The target is the bacterial mitomycin resistance protein McrB: MKQQLSDLKNVGKATLQDLHVLGITRVQQLRQQNPDYLYQKLQKVTGSKQDPCVWDVFAAIIHQAQTGQALPWWHFSKLRKNLKSGDRTMLPDLLKECTGPQP

The starting design is a 67-residue minibinder: MSDAEIDLILDTLRDEIIEQLEGLPYYPMRVSNLKRAVSKRKEAAKEGYSIEEALEEVREVHKDLLQ

Backbone model:
Amino acid sequence: MKQQLSDLKNVGKATLQDLHVLGITRVQQLRQQNPDYLYQKLQKVTGSKQDPCVWDVFAAIIHQAQTGQALPWWHFSKLRKNLKSGDRTMLPDLLKECTGPQP
Amino acid sequence: MSDAEIDLILDTLRDEIIEQLEGLPYYPMRVSNLKRAVSKRKEAAKEGYSIEEALEEVREVHKDLLQ
């Protein structure tokens, strides 16, 4: 039985709408995604700057799609701060190529 | 802390920042972004995220606009 997007932790109505705007309708599609790409594309498509926590949510749900581990998005807020400081030594693989949300 | 208390605290900060956004360029977009930021952190705080950290993060995101 396939997991629905709305079954993911951190995904409420607003995030579900964001994912649909991005053309993501299935959990499987998230497994191959990058939080930088989704965040930047969402800003481009909507023409609106997004709060950094939107990046955190994308990172959390991609992680959940890849590993099954449901973590609250603020876990990824802490990792994002490490990206900004340049400390990459303890980053999970999904974040090693990320730069985080840019101004 | 109750959900109502969390809402009050974060809504108060939201309204304080809105007053400082008046007259700035892109006002409707800035208000929309602020409301999103507050809403996300209200939900996080109701799930156990620190209210103090949530407040700090909202202020930090908007620090260039605050007096």

The site combines a packing surface, formed by target Cys53, Trp73 and Trp74, with charged target residues including Asp18, Asp51 and Lys81. The binder meets it with helices 2 and 3 and the loop between them. All structures and effects described here come from computation, and none is confirmed by experiment. Each trial is compared with the template, the best design so far, which begins as the starting design.

## Trial 1

What happens when binder Arg41 to Met in helix 2 is paired with Glu53 to Gln in helix 3?

The pair is predicted to be strongly deleterious. In the template, Arg41 forms a salt bridge with target Asp51 and rests against Cys53, while binder Glu53 pairs with target Lys81. Neither neutral replacement can form a salt bridge, which may explain why the variant cannot be placed reliably.

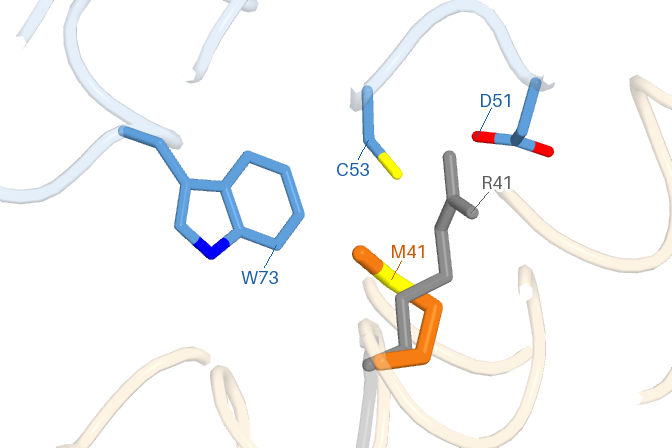
Arg41 to Met is overlaid on the template's pose, with the old side chain gray, the new one orange, and target Asp51, Cys53 and Trp73 blue. Only one of the repeated predictions is pictured each time, with dashes for its possible hydrogen bonds; the text follows the consensus of the predictions, so the two can differ.

## Trial 2

How does Tyr49 to Asp, in the binder's loop, fare?

It gives a large predicted loss. Tyr49 lies against target Trp74, and with Asp no dependable binding mode emerges. A short, charged side chain is probably a poor partner for an indole ring.

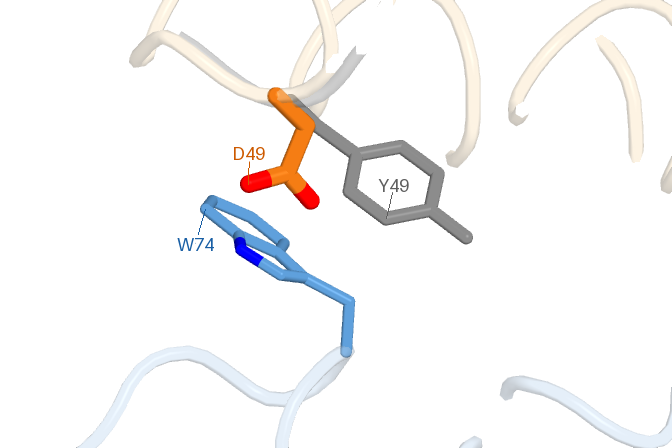
Tyr49 to Asp is overlaid on the template's pose beside target Trp74.

## Trial 3

What does Lys40 to Arg do in binder helix 2?

It is predicted to be neutral and is not kept. Lys40 contacts target Cys53 and Trp73. Arg keeps Cys53 but trades Trp73 for a salt bridge with Asp18, while binder Arg36 picks up target Ala14. The gains and the loss seem to cancel.

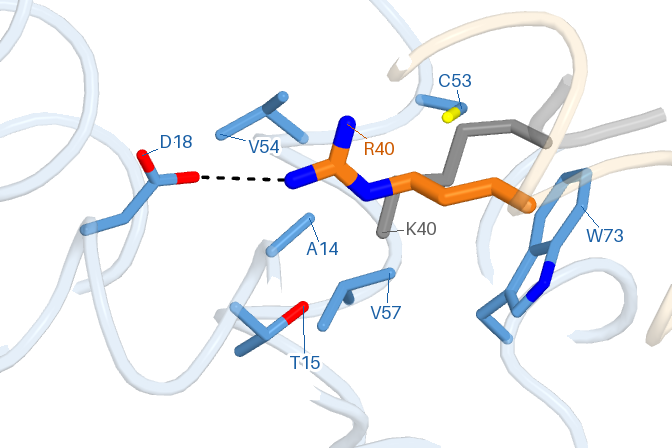
Lys40 to Arg appears with target residues including Asp18, Cys53 and Trp73.

## Trial 4

What follows from Ile17 to Tyr in binder helix 1?

Predicted affinity increases, and Tyr17 joins the template. Neither side chain makes lasting contact with the target. Elsewhere, binder Arg36 gains packing with target Ala14, binder Val61 meets target Asp51, and binder Asp64 pairs with target Lys49. The effect looks indirect, perhaps through an adjustment in how the helices sit together.

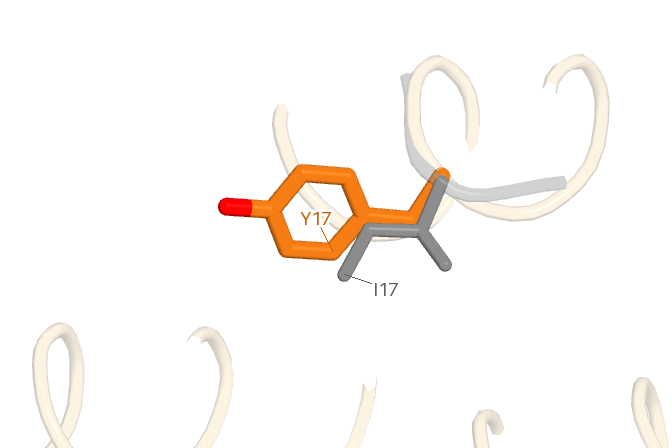
Ile17 to Tyr is shown with the old binder overlaid on the new pose and no target residue near enough to draw.

## Trial 5

How does the complex respond to Glu57 to Lys in binder helix 3?

The substitution is predicted to destabilize it greatly. In the current template, Glu57 forms a salt bridge with target Lys81. Reversing the charge probably turns attraction into repulsion, and the binder's placement becomes uncertain.

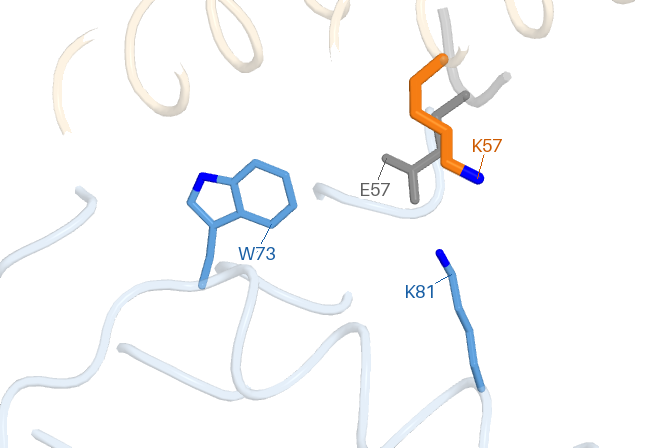
Glu57 to Lys appears with target Trp73 and Lys81.

## Trial 6

What is the effect of Tyr49 to Thr in the binder's loop?

It is expected to hurt badly. Tyr49 now both packs against target Trp74 and hydrogen-bonds to Lys81. Thr retains a hydroxyl but likely lacks the reach and flat surface for these roles, and no convincing complex is modelled.

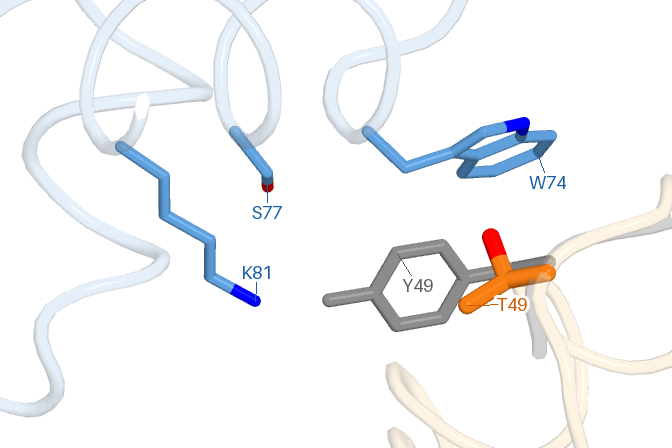
Tyr49 to Thr is overlaid on the template's pose with target Trp74, Ser77 and Lys81.

## Trial 7

How do Glu43 to Val and Glu47 to Ile fare together in binder helix 2?

Predicted affinity decreases sharply. In the template, Glu47 lies against target Trp74, which Glu43 only grazes. The variant has no reliable pose. Both replacements branch close to the backbone, which may suit this helix poorly, but their separate effects are unresolved here.

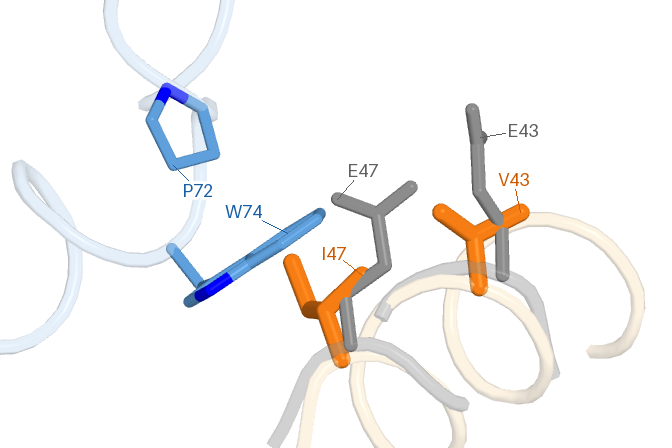
Glu43 to Val and Glu47 to Ile are overlaid on the template's pose near target Pro72 and Trp74.

## Trial 8

What if Lys40 to Trp accompanies Glu43 to Val in binder helix 2?

The result is a large predicted loss. Trp40 retains the contacts with target Cys53 and Trp73 and adds Val54, but binder Arg41 loses its packing against Cys53. Val43, like Glu, only brushes target Trp74. Crowding by the indole or a helix weakened by Val could be responsible.

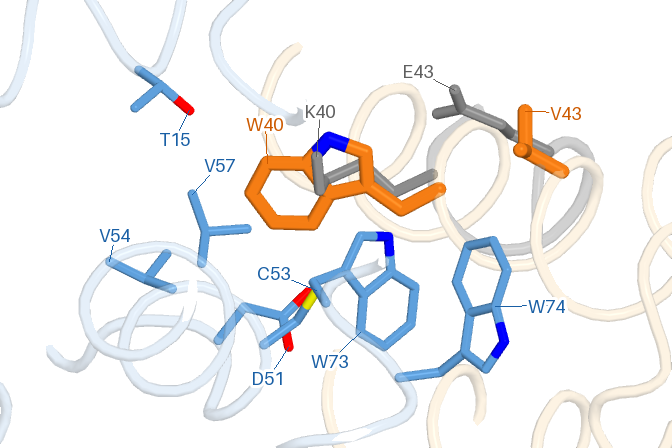
Lys40 to Trp and Glu43 to Val appear with target residues including Cys53, Val54, Trp73 and Trp74.

## Trial 9

What comes of binder Arg36 to Pro in helix 2 with Asp64 to Glu in helix 3?

Together they are predicted to be highly deleterious. Arg36 contacts target Ala14 and pairs with Asp18, whereas Pro holds no persistent contact. Glu64 keeps the salt bridge with target Lys49 but loses the packing there. The binder shifts, and its Glu53 loses a salt bridge with target Lys81. Proline's disruption of helices is a plausible cause, though it is not tested alone.

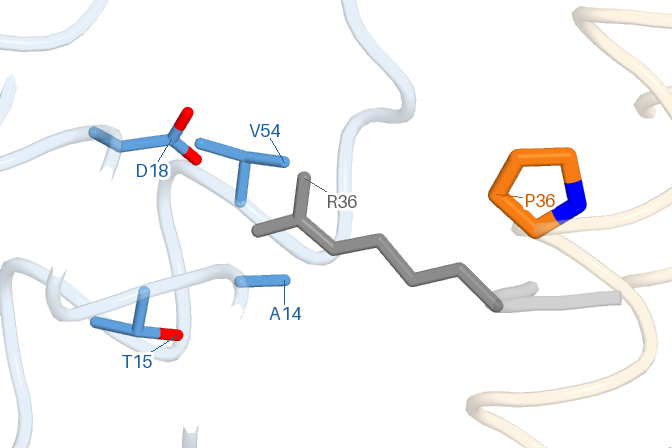
Arg36 to Pro appears with target Ala14, Thr15, Asp18 and Val54.

## Trial 10

How does the binder fare with Arg41 to Ala in helix 2 and Tyr49 to Arg in the loop?

The combination is expected to hurt severely. Ala cannot reproduce Arg41's salt bridge with target Asp51 and offers less surface to Cys53. Arg49 replaces the ring that meets target Trp74 and the hydroxyl that bonds to Lys81, and it may repel that lysine. No trustworthy pose remains.

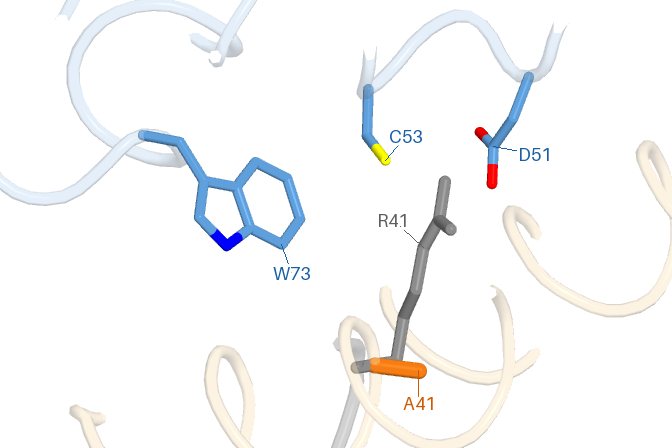
Arg41 to Ala is overlaid on the template's pose with target Asp51, Cys53 and Trp73.

## Trial 11

What does the loop substitution Tyr49 to Asp do in a binder carrying Tyr17?

Predicted affinity again decreases steeply. Tyr49 engages target Trp74 and Lys81, while the Asp variant cannot be positioned with confidence. Asp could in principle pair with the lysine, but that apparently cannot make up for the missing ring.

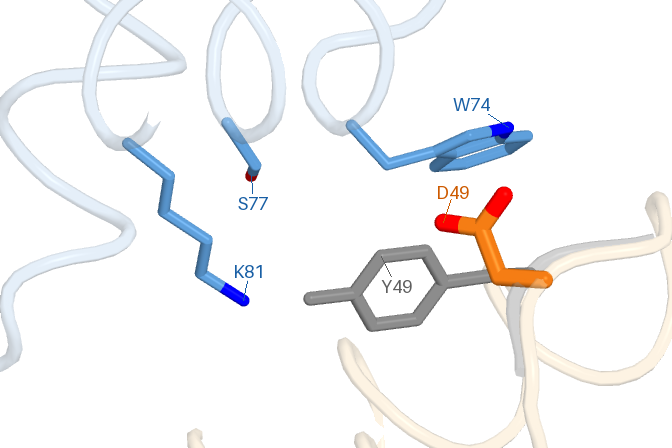
Tyr49 to Asp is overlaid on the template's pose with target Trp74, Ser77 and Lys81.

## Trial 12

What does Glu47 to Ile do alone in binder helix 2?

It is predicted to destabilize the complex markedly. Ile still rests on target Trp74, as Glu does, but binder Glu53 loses its salt bridge with target Lys81. The branched side chain may disturb the local geometry. This substitution alone could account for trial 7.

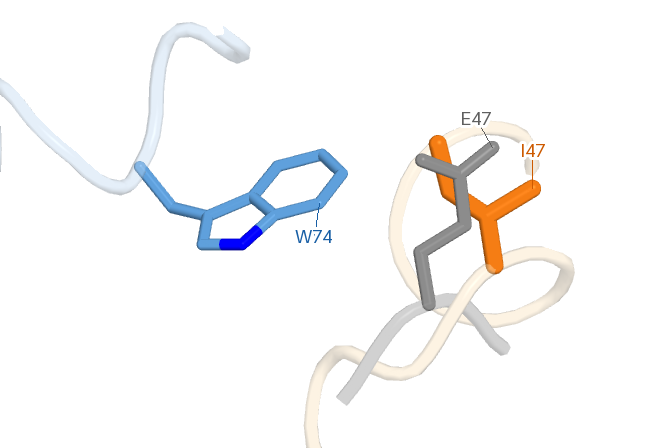
Glu47 to Ile appears beside target Trp74.

## Trial 13

What results from Ala37 to Asn with Glu47 to Tyr, both in binder helix 2?

A large predicted loss follows. In the template, Ala37 skims target Asp51 and Glu47 leans on target Trp74. The variant finds no well-defined position. Either larger side chain might crowd the interface, but the contacts do not settle the cause.

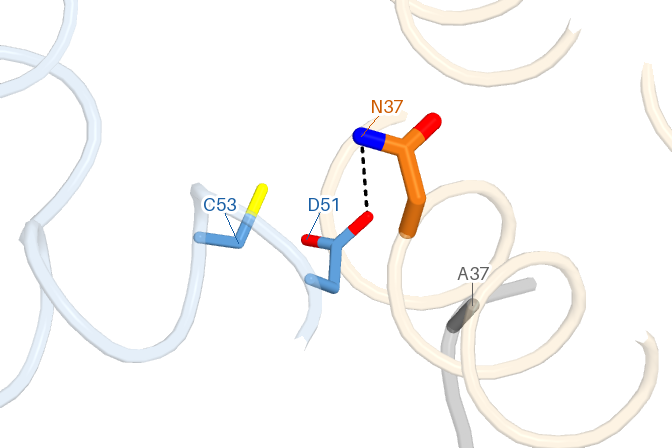
Ala37 to Asn appears with target Asp51 and Cys53.

## Trial 14

How does Lys40 to Met in binder helix 2 compare?

It is predicted to be beneficial, and Met40 enters the template. Met touches the same target residues as Lys, Cys53 and Trp73, and binder Arg36 gains a hydrogen bond to target Thr15. A flexible, uncharged chain probably covers this nonpolar patch without the cost of partly burying a charge.

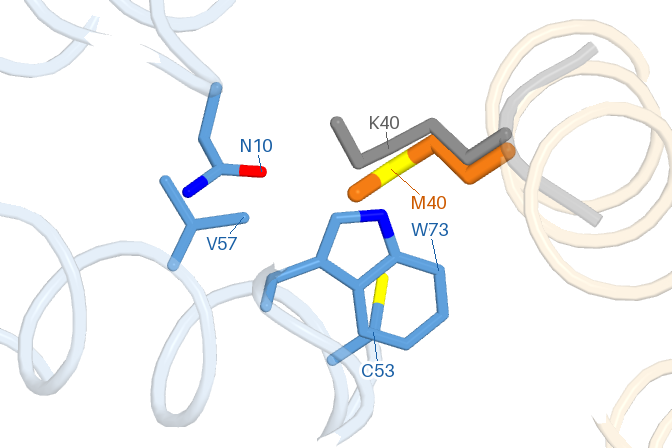
Lys40 to Met appears with target Asn10, Cys53, Val57 and Trp73.

## Trial 15

What is the effect of Glu53 to Gln by itself in binder helix 3?

It is expected to hurt. In this template Glu53 makes only marginal contact with target Lys81, as does Gln, so direct contacts do not explain the result. The negative charge may offer a longer-range attraction to the lysine.

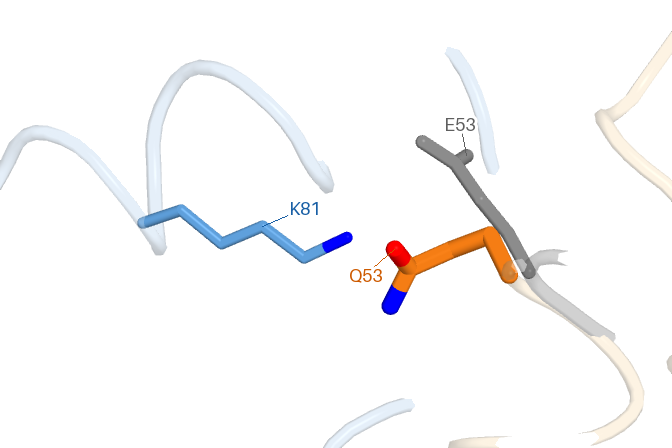
Glu53 to Gln appears beside target Lys81.

## Trial 16

What happens with Met1 to Gln at the binder's N-terminus and Arg36 to Trp in helix 2?

The pair brings a predicted gain, and both are carried forward. Trp36 keeps the contact with target Ala14, gives up Arg's hydrogen bond to Thr15 and salt bridge with Asp18, and spreads over Asp51, Cys53 and Val54. Binder Arg41 loses its packing against Cys53. Neither residue at position 1 steadily touches the target, so the broad indole is the likelier cause, although no variant isolates it.

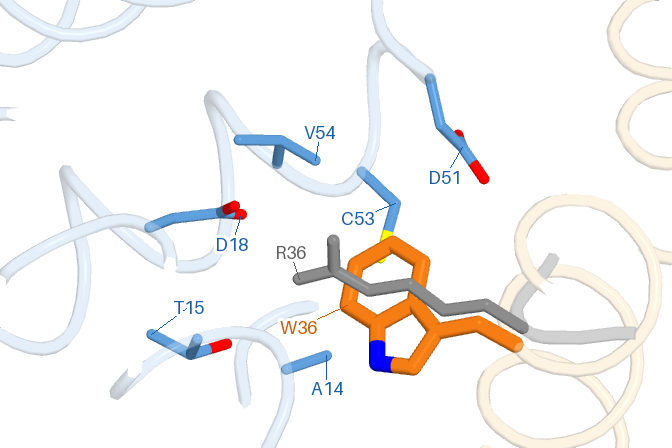
Arg36 to Trp appears with target Ala14, Thr15, Asp18, Asp51, Cys53 and Val54.

## Trial 17

How do Glu57 to Trp and Asp64 to Tyr fare in binder helix 3?

They are predicted to be strongly deleterious, so the template stands. Glu57 pairs with target Lys81, and Asp64 both packs and pairs with target Lys49. Aromatic rings cannot supply those salt bridges, which may be why no reliable complex is modelled.

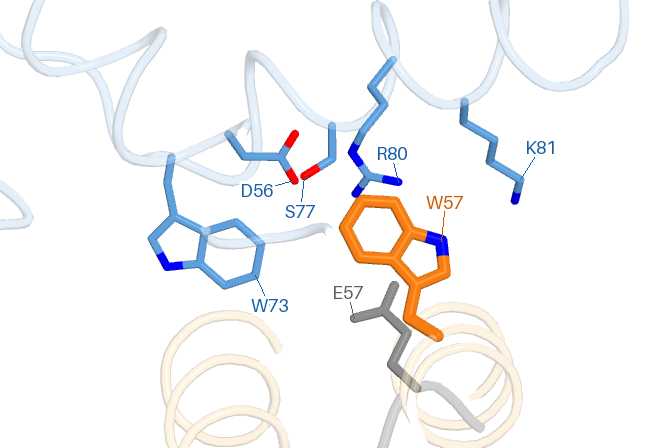
Glu57 to Trp appears with target residues including Trp73, Arg80 and Lys81.

## The best design and what the target favors

The best design carries Met1 to Gln, Ile17 to Tyr, Arg36 to Trp and Lys40 to Met: QSDAEIDLILDTLRDEYIEQLEGLPYYPMRVSNLKWAVSMRKEAAKEGYSIEEALEEVREVHKDLLQ

It shows a large predicted gain over the start, and its interface is modelled with confidence.

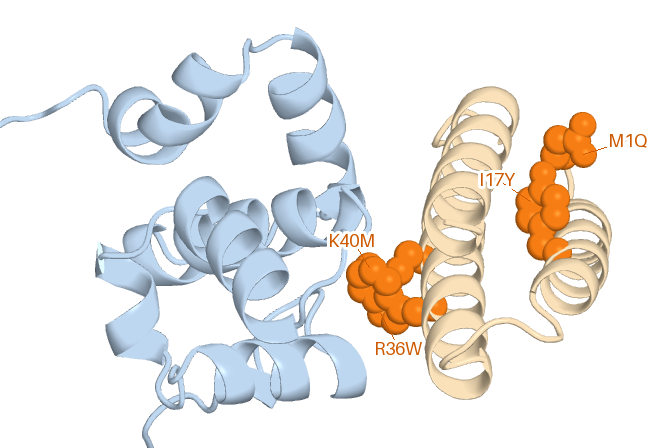
The whole final complex shows the target in pale blue, the binder in pale orange, and side chains that differ from the start as orange spheres.

The predictions favor a nonpolar center on binder helix 2: a broad aromatic at 36 over target Ala14, Cys53 and Val54, and a flexible, uncharged chain at 40 against target Cys53 and Trp73. Binder Ala44, never varied, meets both target tryptophans, while binder Glu43, Glu47 and Tyr49 gather around Trp74. Tyrosine suits position 49, apparently because it also hydrogen-bonds to target Lys81. Away from the interface, Tyr is favored over Ile at binder position 17.

Around this center, the predictions favor complementary charges: binder Arg41 for target Asp51, binder Glu57 and Glu53 near target Lys81, and binder Asp64 for target Lys49. The evidence for positions 36, 41, 43 and 64 comes only from paired substitutions. The predictions argue against small polar replacements for Tyr49, Ile at 47, and removing or reversing the negative charges of helix 3, and more tentatively against Pro at 36 or Trp at 40.